# Mutational analysis of a nanobody against a DUF465 protein

The target is a DUF465 domain-containing protein from Desulfarculaceae.

Target sequence: MEQQDLALLERLVAENDELAQLWKQHQELETALEGFNHRVYLSSEEQLERKRLQKIKLAGRDRIEAILAEHRRQNGQDR

Starting nanobody (both chains numbered sequentially): QVQLQESGGGLVQAGDSLRLSCAASGRTFSIFGMGWFRQAPGKEREFVAASASKTYYADSVKGRFTISRNNAKNTVYLQMNSLKPEDTAVYYCVASLIVVLSPSDFLSEFSYWGQGTQVTVSS

Computed backbone of the complex, before any changes:
Amino acid sequence: MEQQDLALLERLVAENDELAQLWKQHQELETALEGFNHRVYLSSEEQLERKRLQKIKLAGRDRIEAILAEHRRQNGQDR
Amino acid sequence: QVQLQESGGGLVQAGDSLRLSCAASGRTFSIFGMGWFRQAPGKEREFVAASASKTYYADSVKGRFTISRNNAKNTVYLQMNSLKPEDTAVYYCVASLIVVLSPSDFLSEFSYWGQGTQVTVSS
Repeated sequence: MEQQDLALLERLVAENDELAQLWKQHQELETALEGFNHRVYLSSEEQLERKRLQKIKLAGRDRIEAILAEHRRQNGQDR
Repeated sequence: QVQLQESGGGLVQAGDSLRLSCAASGRTFSIFGMGWFRQAPGKEREFVAASASKTYYADSVKGRFTISRNNAKNTVYLQMNSLKPEDTAVYYCVASLIVVLSPSDFLSEFSYWGQGTQVTVSS
């Protein structure tokens, strides 16, 4: 995520409940996925869960980016 | 690893009421919607009601069923009034980890499902 996007995101989470919830979920998923990265072995079930969480994280990031892009379209006329 | 547990099902007579509950537990990520689907024997699973960005109802249950949600407890409730024999089904709780903009968004791979609770409505 671009530095410019992160700054906008941090400002907008105070006024957009969906965005705040998406950002919270992103951080929760980062923590969970990092836990898998410290494991020597994962069961077949754990490997499936890791992959599923990666896909959920991607979907949430895409939604965050869509919200930011719409905000810029509405407010980014000066650039 | 979201786990969903339904409760409140049972056998009742036509015209009776039931209240279903579903609680999410385990490693909880943000949940964007919770709701209910049902499946009668030999039929496909069908949407019933959901609490998400909006409240959604299937046409067959509007005015008879009311959904509510307690976000602090990650719990959804379905109040079923004026029950009919055609409401007989296994009722499945669903929770979505992605944004829900329509009931079909619950059918993605990003949803968790309960094991179901039987509701039987006799004449």

All structures and binding outcomes here are computational predictions, not assay results.

## 1. V100P

The binder's Val100, in CDR3, has no steady contact with the target. After V100P, the binder is predicted to gain affinity over the starting design, and this variant becomes the running best. Proline makes no lasting contact either, so any benefit may come from stiffening the loop.

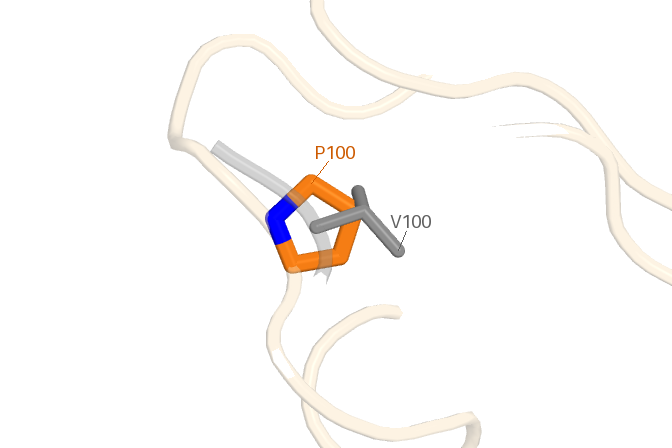
V100P, with no target residue close enough to draw; close-ups show old side chains gray, new ones orange and target residues blue. The close-ups each come from a single predicted structure, whose polar contacts are dashed; the text counts only contacts that most of the models share.

## 2. S30F + Y112K

Ser30 in CDR1 hydrogen-bonds through the backbone to target Gln25 and Glu28, while Tyr112 in CDR3 hydrogen-bonds to target Glu49 and Arg52. The mutations leave the predicted hold looser and are dropped. No reliable pose emerges. Phenylalanine may crowd the site, or lysine may be repelled by Arg52.

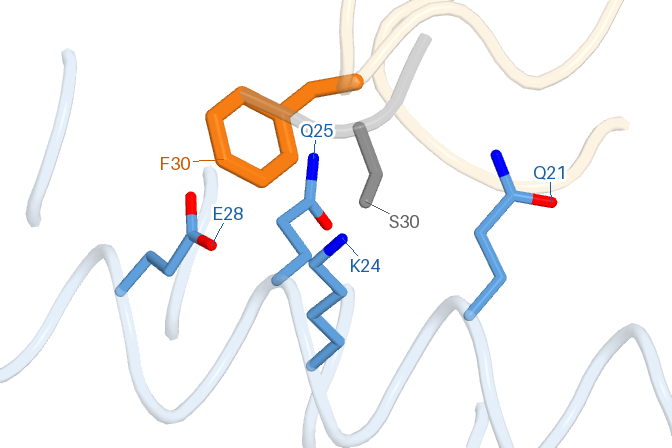
S30F with target Gln21, Lys24, Gln25 and Glu28.

## 3. F29N + V99R

Phe29 in CDR1 packs against target Glu28, Leu29, Ala32 and Leu53; Val99 in CDR3 grazes target Glu18, Leu22 and Arg63. Introduced into the running best, the pair produces a large predicted loss in binding and is discarded. The binder cannot be placed with confidence. Asparagine probably suits the largely nonpolar patch poorly, though arginine may contribute.

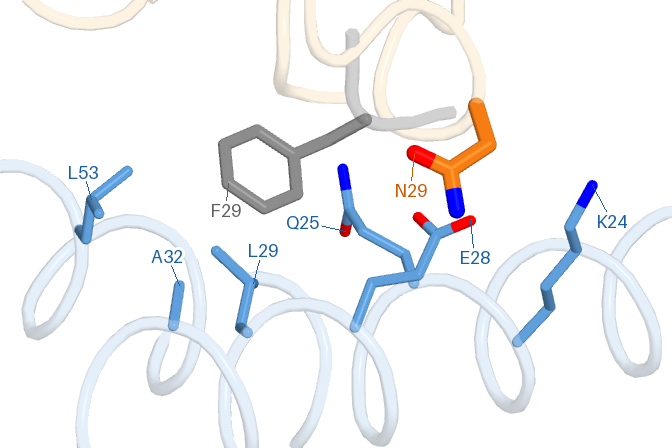
F29N overlaid on the earlier pose, with target Glu28, Leu29, Ala32 and Leu53.

## 4. F32M + S53V

Phe32 in CDR1 rests on target Gln21, Leu22 and Gln25, while Ser53 in CDR2 has no stable contact. In the prediction, this variant looks like a large improvement, and both mutations are kept. Met32 retains Gln21 and Gln25, and Val53 packs on target Asp17, Glu18 and Gln21. Binder Val99 gains Leu22, while binder Arg27 leaves target Ala32. Flexible methionine and added CDR2 packing could each help.

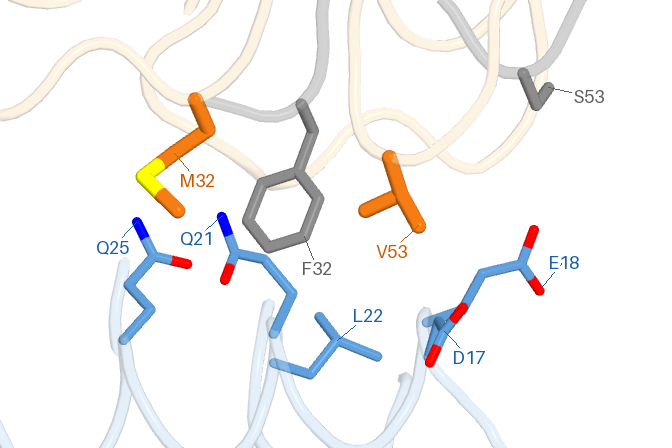
F32M + S53V with target Asp17, Glu18, Gln21, Leu22 and Gln25.

## 5. I98G

Ile98 in CDR3 only brushes target Gln25, Ile56, Ala59 and Arg63. With I98G, the binder is expected to bind far more loosely, so isoleucine stays. No dependable pose is found. Despite its light contacts, the branched side chain may fill space or brace a loop that glycine leaves too mobile.

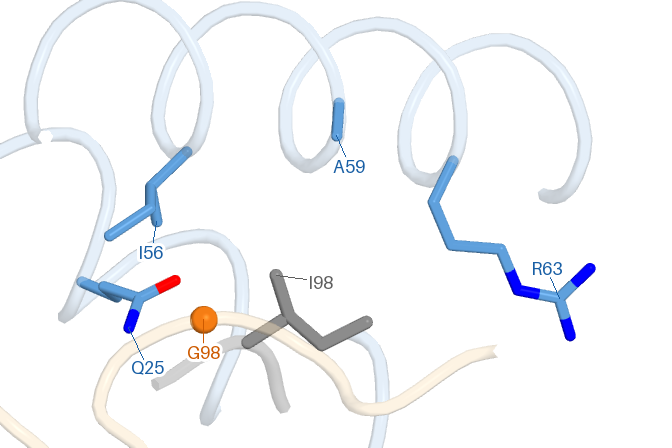
I98G with target Gln25, Ile56, Ala59 and Arg63.

## 6. F110M

Phe110 in CDR3 lies against target Lys55 and Ile56. After F110M, the binder shows a predicted loss in affinity relative to the running best, which stands. Methionine touches the same residues, so contacts alone do not explain the loss. A flat ring may cover their hydrocarbon portions better.

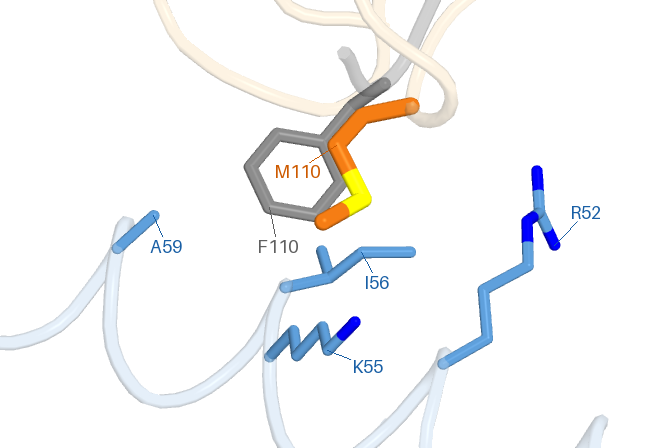
F110M with target Arg52, Lys55, Ile56 and Ala59.

## 7. V53I

The binder's Val53 packs on target Asp17, Glu18 and Gln21. V53I leaves the modelled hold about as it was and is not adopted. Isoleucine contacts only Glu18, suggesting that the extra carbon is tolerated but adds nothing.

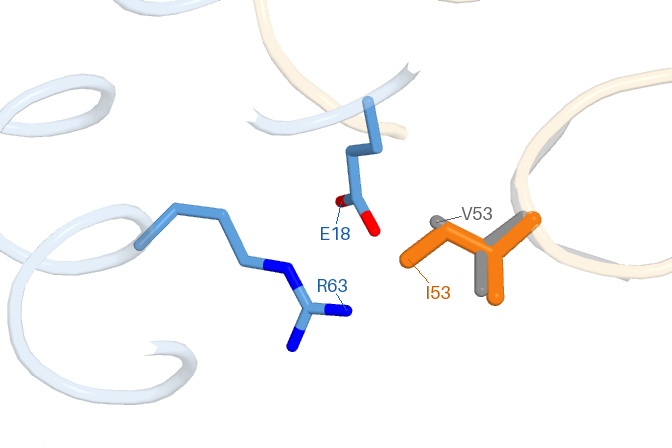
V53I with target Glu18 and Arg63, the old binder overlaid on the new pose.

## 8. L101G + F110L

In CDR3, Leu101 touches target Glu18, and Phe110 covers target Lys55 and Ile56. Together the mutations produce a predicted loss in binding and are set aside. Gly101 has no persistent contact, Leu110 keeps only Ile56, and binder Val99 loses target Leu22. Reduced packing at either site could be responsible.

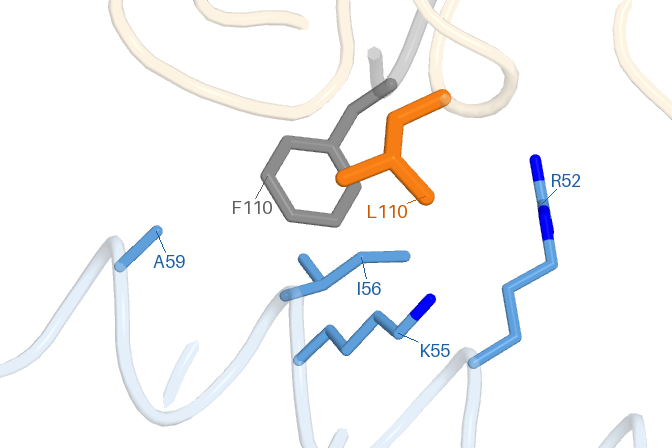
F110L with target Arg52, Lys55, Ile56 and Ala59.

## 9. M32S

The binder's Met32 packs against target Gln21 and Gln25. The M32S variant looks like a step backward in predicted binding, so methionine remains. Serine hydrogen-bonds to Gln25, and binder Arg27 gains a salt bridge to target Glu49, while binder Glu109 loses its backbone bond to target Arg52. The new polar contacts apparently cannot replace methionine's packing.

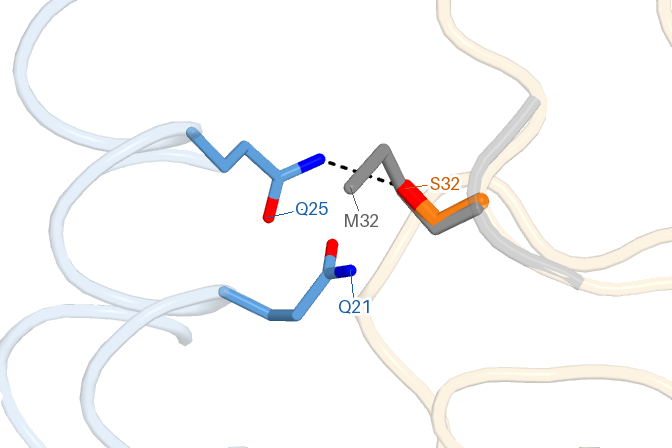
M32S with target Gln21 and Gln25.

## 10. I31V + L101E

Ile31 in CDR1 has no steady contact in the running best, and Leu101 packs on target Glu18. This variant is predicted to bind more tightly and becomes the running best. Val31 makes a backbone hydrogen bond to target Gln21, against which binder Ser30 now packs, and Glu101 grazes target Arg63. Binder Val99 loses Leu22, and Glu109 loses its backbone bond to Arg52. Closer seating of CDR1 or charge attraction to Arg63 could explain the gain.

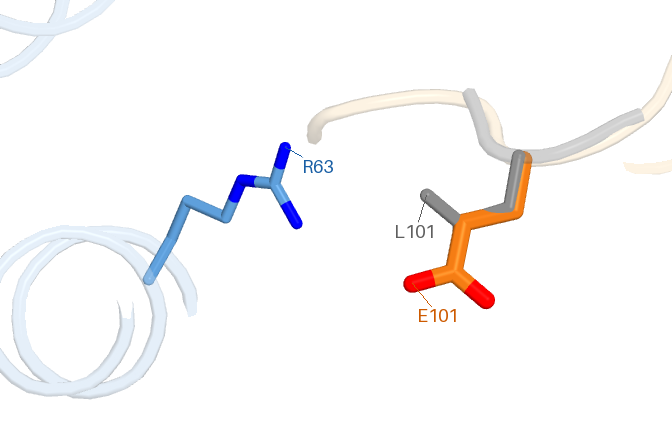
L101E with target Arg63, the old binder overlaid on the new pose.

## 11. V31T + V99W

The binder's Val31 bonds through the backbone to target Gln21, and Val99 now packs on target Arg63. After both mutations, predicted affinity falls far below the running best, and neither is kept. The pose becomes uncertain. Threonine is close to valine in size, making tryptophan's bulk a plausible but unisolated cause.

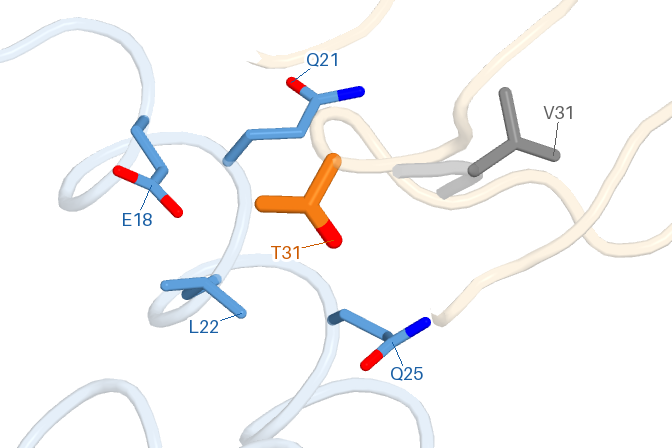
V31T overlaid on the earlier pose, with target Glu18, Gln21, Leu22 and Gln25.

## 12. V53S + I98Y

The binder's Val53 rests on target Glu18, and Ile98 on target Ile56. The pair loosens the computed hold and is dropped. Ser53 only skims Glu18 and Arg63. Tyr98 packs on target Ile56 and Ala59, but binder Phe110 loses Arg52, Lys55 and Ile56. Tyrosine may displace Phe110, while serine gives up CDR2 packing.

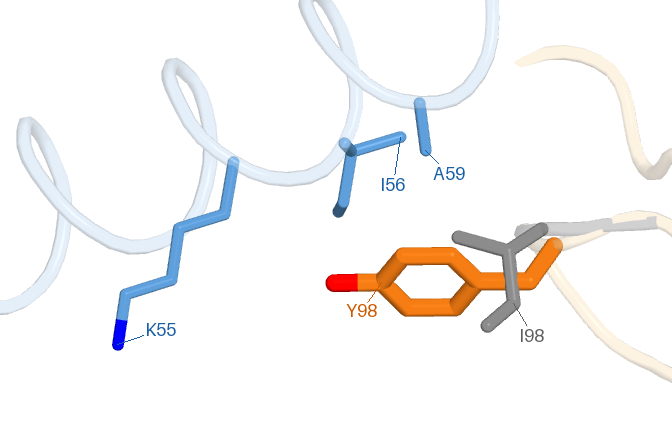
I98Y with target Lys55, Ile56 and Ala59.

## 13. F29L + V31S

Phe29 occupies the patch around target Leu29 and Leu53, and Val31 bonds to target Gln21. Introduced together, the mutations produce a large predicted loss in binding and are discarded. No trustworthy pose results. Leucine may be too small to replace the ring, although serine could also unsettle CDR1.

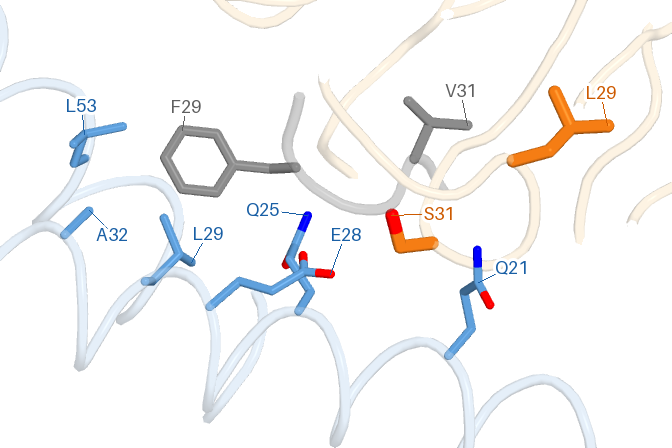
F29L + V31S overlaid on the earlier pose, with target Gln21, Leu29, Ala32 and Leu53.

## 14. F110Y

The binder's Phe110 now packs on target Arg52, Lys55 and Ile56. F110Y looks neutral for predicted binding, and phenylalanine is retained. Tyrosine preserves these contacts. Given the loss with methionine, the aromatic ring seems to matter and the hydroxyl does not.

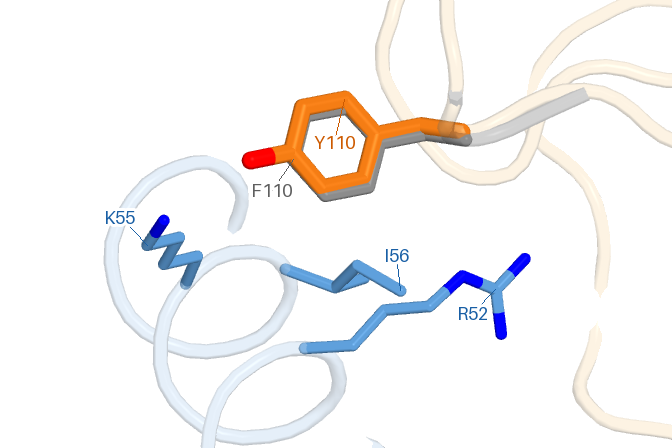
F110Y with target Arg52, Lys55 and Ile56.

## 15. S30A + V31H

The binder's Ser30 packs on target Gln21 and Gln25, makes backbone bonds to Gln25 and Glu28, and adds a further hydrogen bond to Glu28. Val31 bonds to Gln21. This variant is expected to bind far more loosely and is not kept. Its placement is unresolved; the missing hydroxyl, histidine's bulk or both may disrupt CDR1.

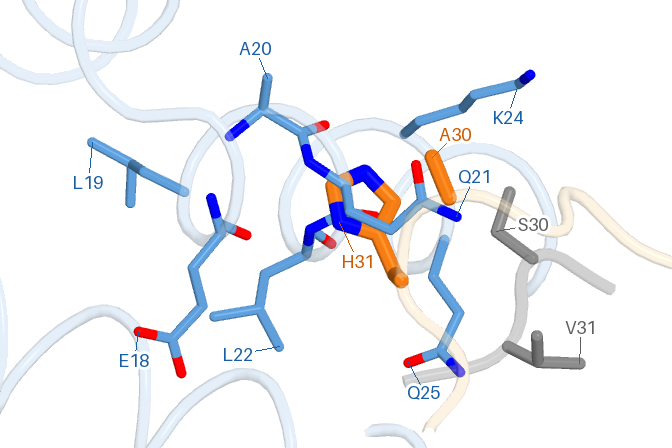
S30A + V31H overlaid on the earlier pose, with target Glu18, Gln21, Leu22 and Gln25.

## 16. S30A + M32F

Ser30 bonds to target Gln25 and Glu28, and Met32 packs on target Gln21, Leu22 and Gln25. After these mutations, the binder shows a large predicted loss in affinity, and the running best stands. Ala30 keeps the backbone bonds but loses the additional Glu28 bond and Gln21 packing, while Phe32 matches methionine's contacts.

Binder Val31, Val53 and Val99 lose their contacts, although Glu109 and Ser111 gain backbone bonds to target Arg52, and Tyr112 bonds to target Glu49. The lost hydroxyl or the rigid ring may impair the fit around Gln21.

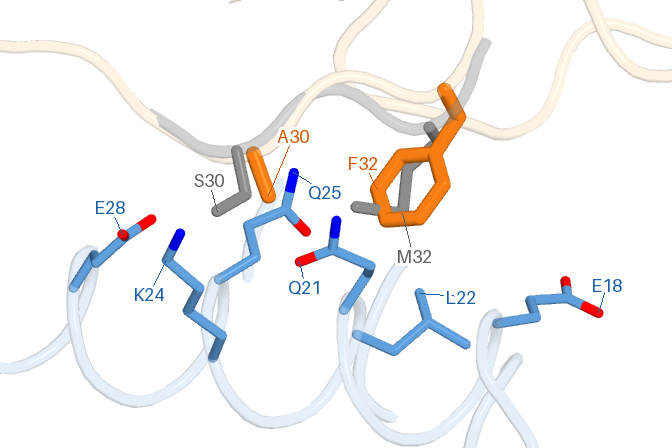
S30A + M32F with target Gln21, Leu22, Gln25 and Glu28.

## 17. F29K

The binder's Phe29 sits against target Glu28, Leu29, Ala32 and Leu53. F29K leaves the predicted hold far looser and is dropped. No convincing pose remains. This single mutation isolates position 29, and suggests that a charged chain cannot replace the nonpolar ring, even near Glu28.

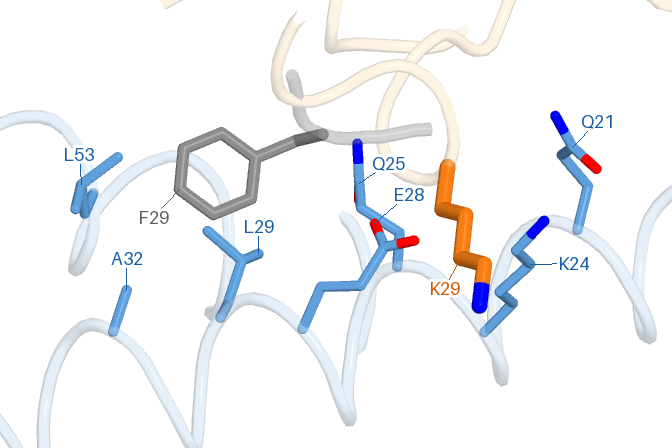
F29K overlaid on the earlier pose, with target Glu28, Leu29, Ala32 and Leu53.

## 18. F29S + Y112H

Phe29 fills the same patch, and binder Tyr112 hydrogen-bonds to target Arg52. Introduced into the running best, the pair produces a large predicted loss in binding and is discarded. The pose shifts, neither new residue holds a contact, and binder Ser30 loses its packing on target Gln21 and Gln25 and its backbone bond to Glu28. Removing the Phe29 anchor is a likely cause, though histidine may contribute.

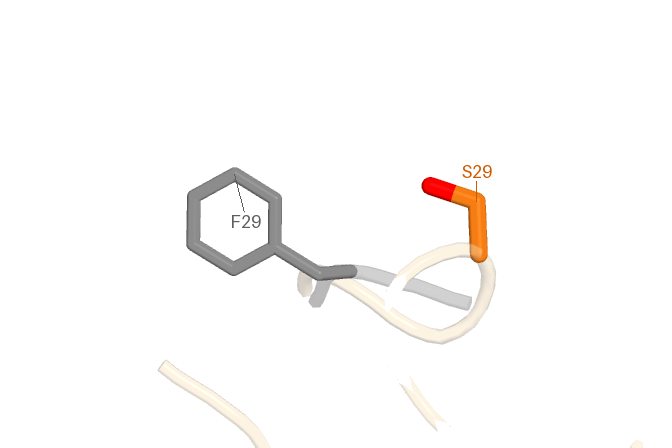
F29S, the old binder overlaid on the new pose, with no target residue close enough to draw.

## What the target favors

The best design is variant 10, carrying I31V + F32M + S53V + V100P + L101E. Its interface is confidently modelled, and it is predicted to bind far better than the starting nanobody.

Final sequence: QVQLQESGGGLVQAGDSLRLSCAASGRTFSVMGMGWFRQAPGKEREFVAASAVKTYYADSVKGRFTISRNNAKNTVYLQMNSLKPEDTAVYYCVASLIVPESPSDFLSEFSYWGQGTQVTVSS

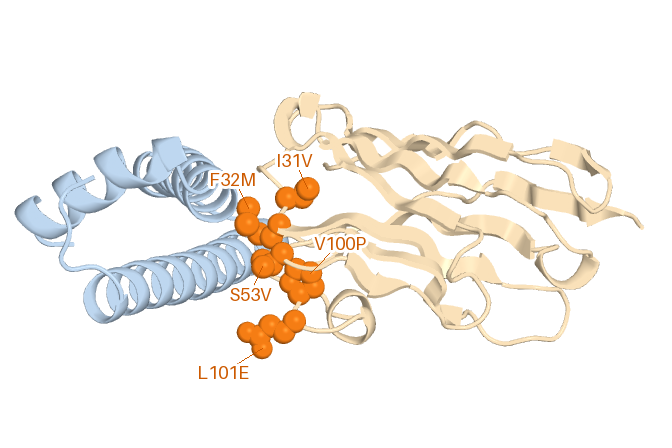
The final complex, with the target pale blue, the binder pale orange and mutated side chains as orange spheres.

On this helical surface, the predictions favor Phe29 as a nonpolar anchor against target Leu29, Ala32 and Leu53; every variant replacing it fares far worse. The rest of CDR1 appears to need serine at 30 to bond with target Glu28, compact valine at 31 beside Gln21, and methionine at 32 against Gln21, Leu22 and Gln25. In CDR2, valine or isoleucine suits position 53 against target Glu18.

In CDR3, the predictions favor isoleucine at 98 against target Ile56, proline at 100, and an aromatic ring at 110 across target Arg52, Lys55 and Ile56. Val99 and Glu101 near target Arg63, and Tyr112 bonded to Arg52, belong to the favored design, but their separate contributions remain untested.

The predictions disfavor lysine at 29, serine at 32, glycine at 98 and methionine at 110. Bulky residues at 30, 31, 98 or 99 also appear risky, although each occurs only alongside another mutation. New hydrogen bonds seem a poor exchange for well-fitted packing.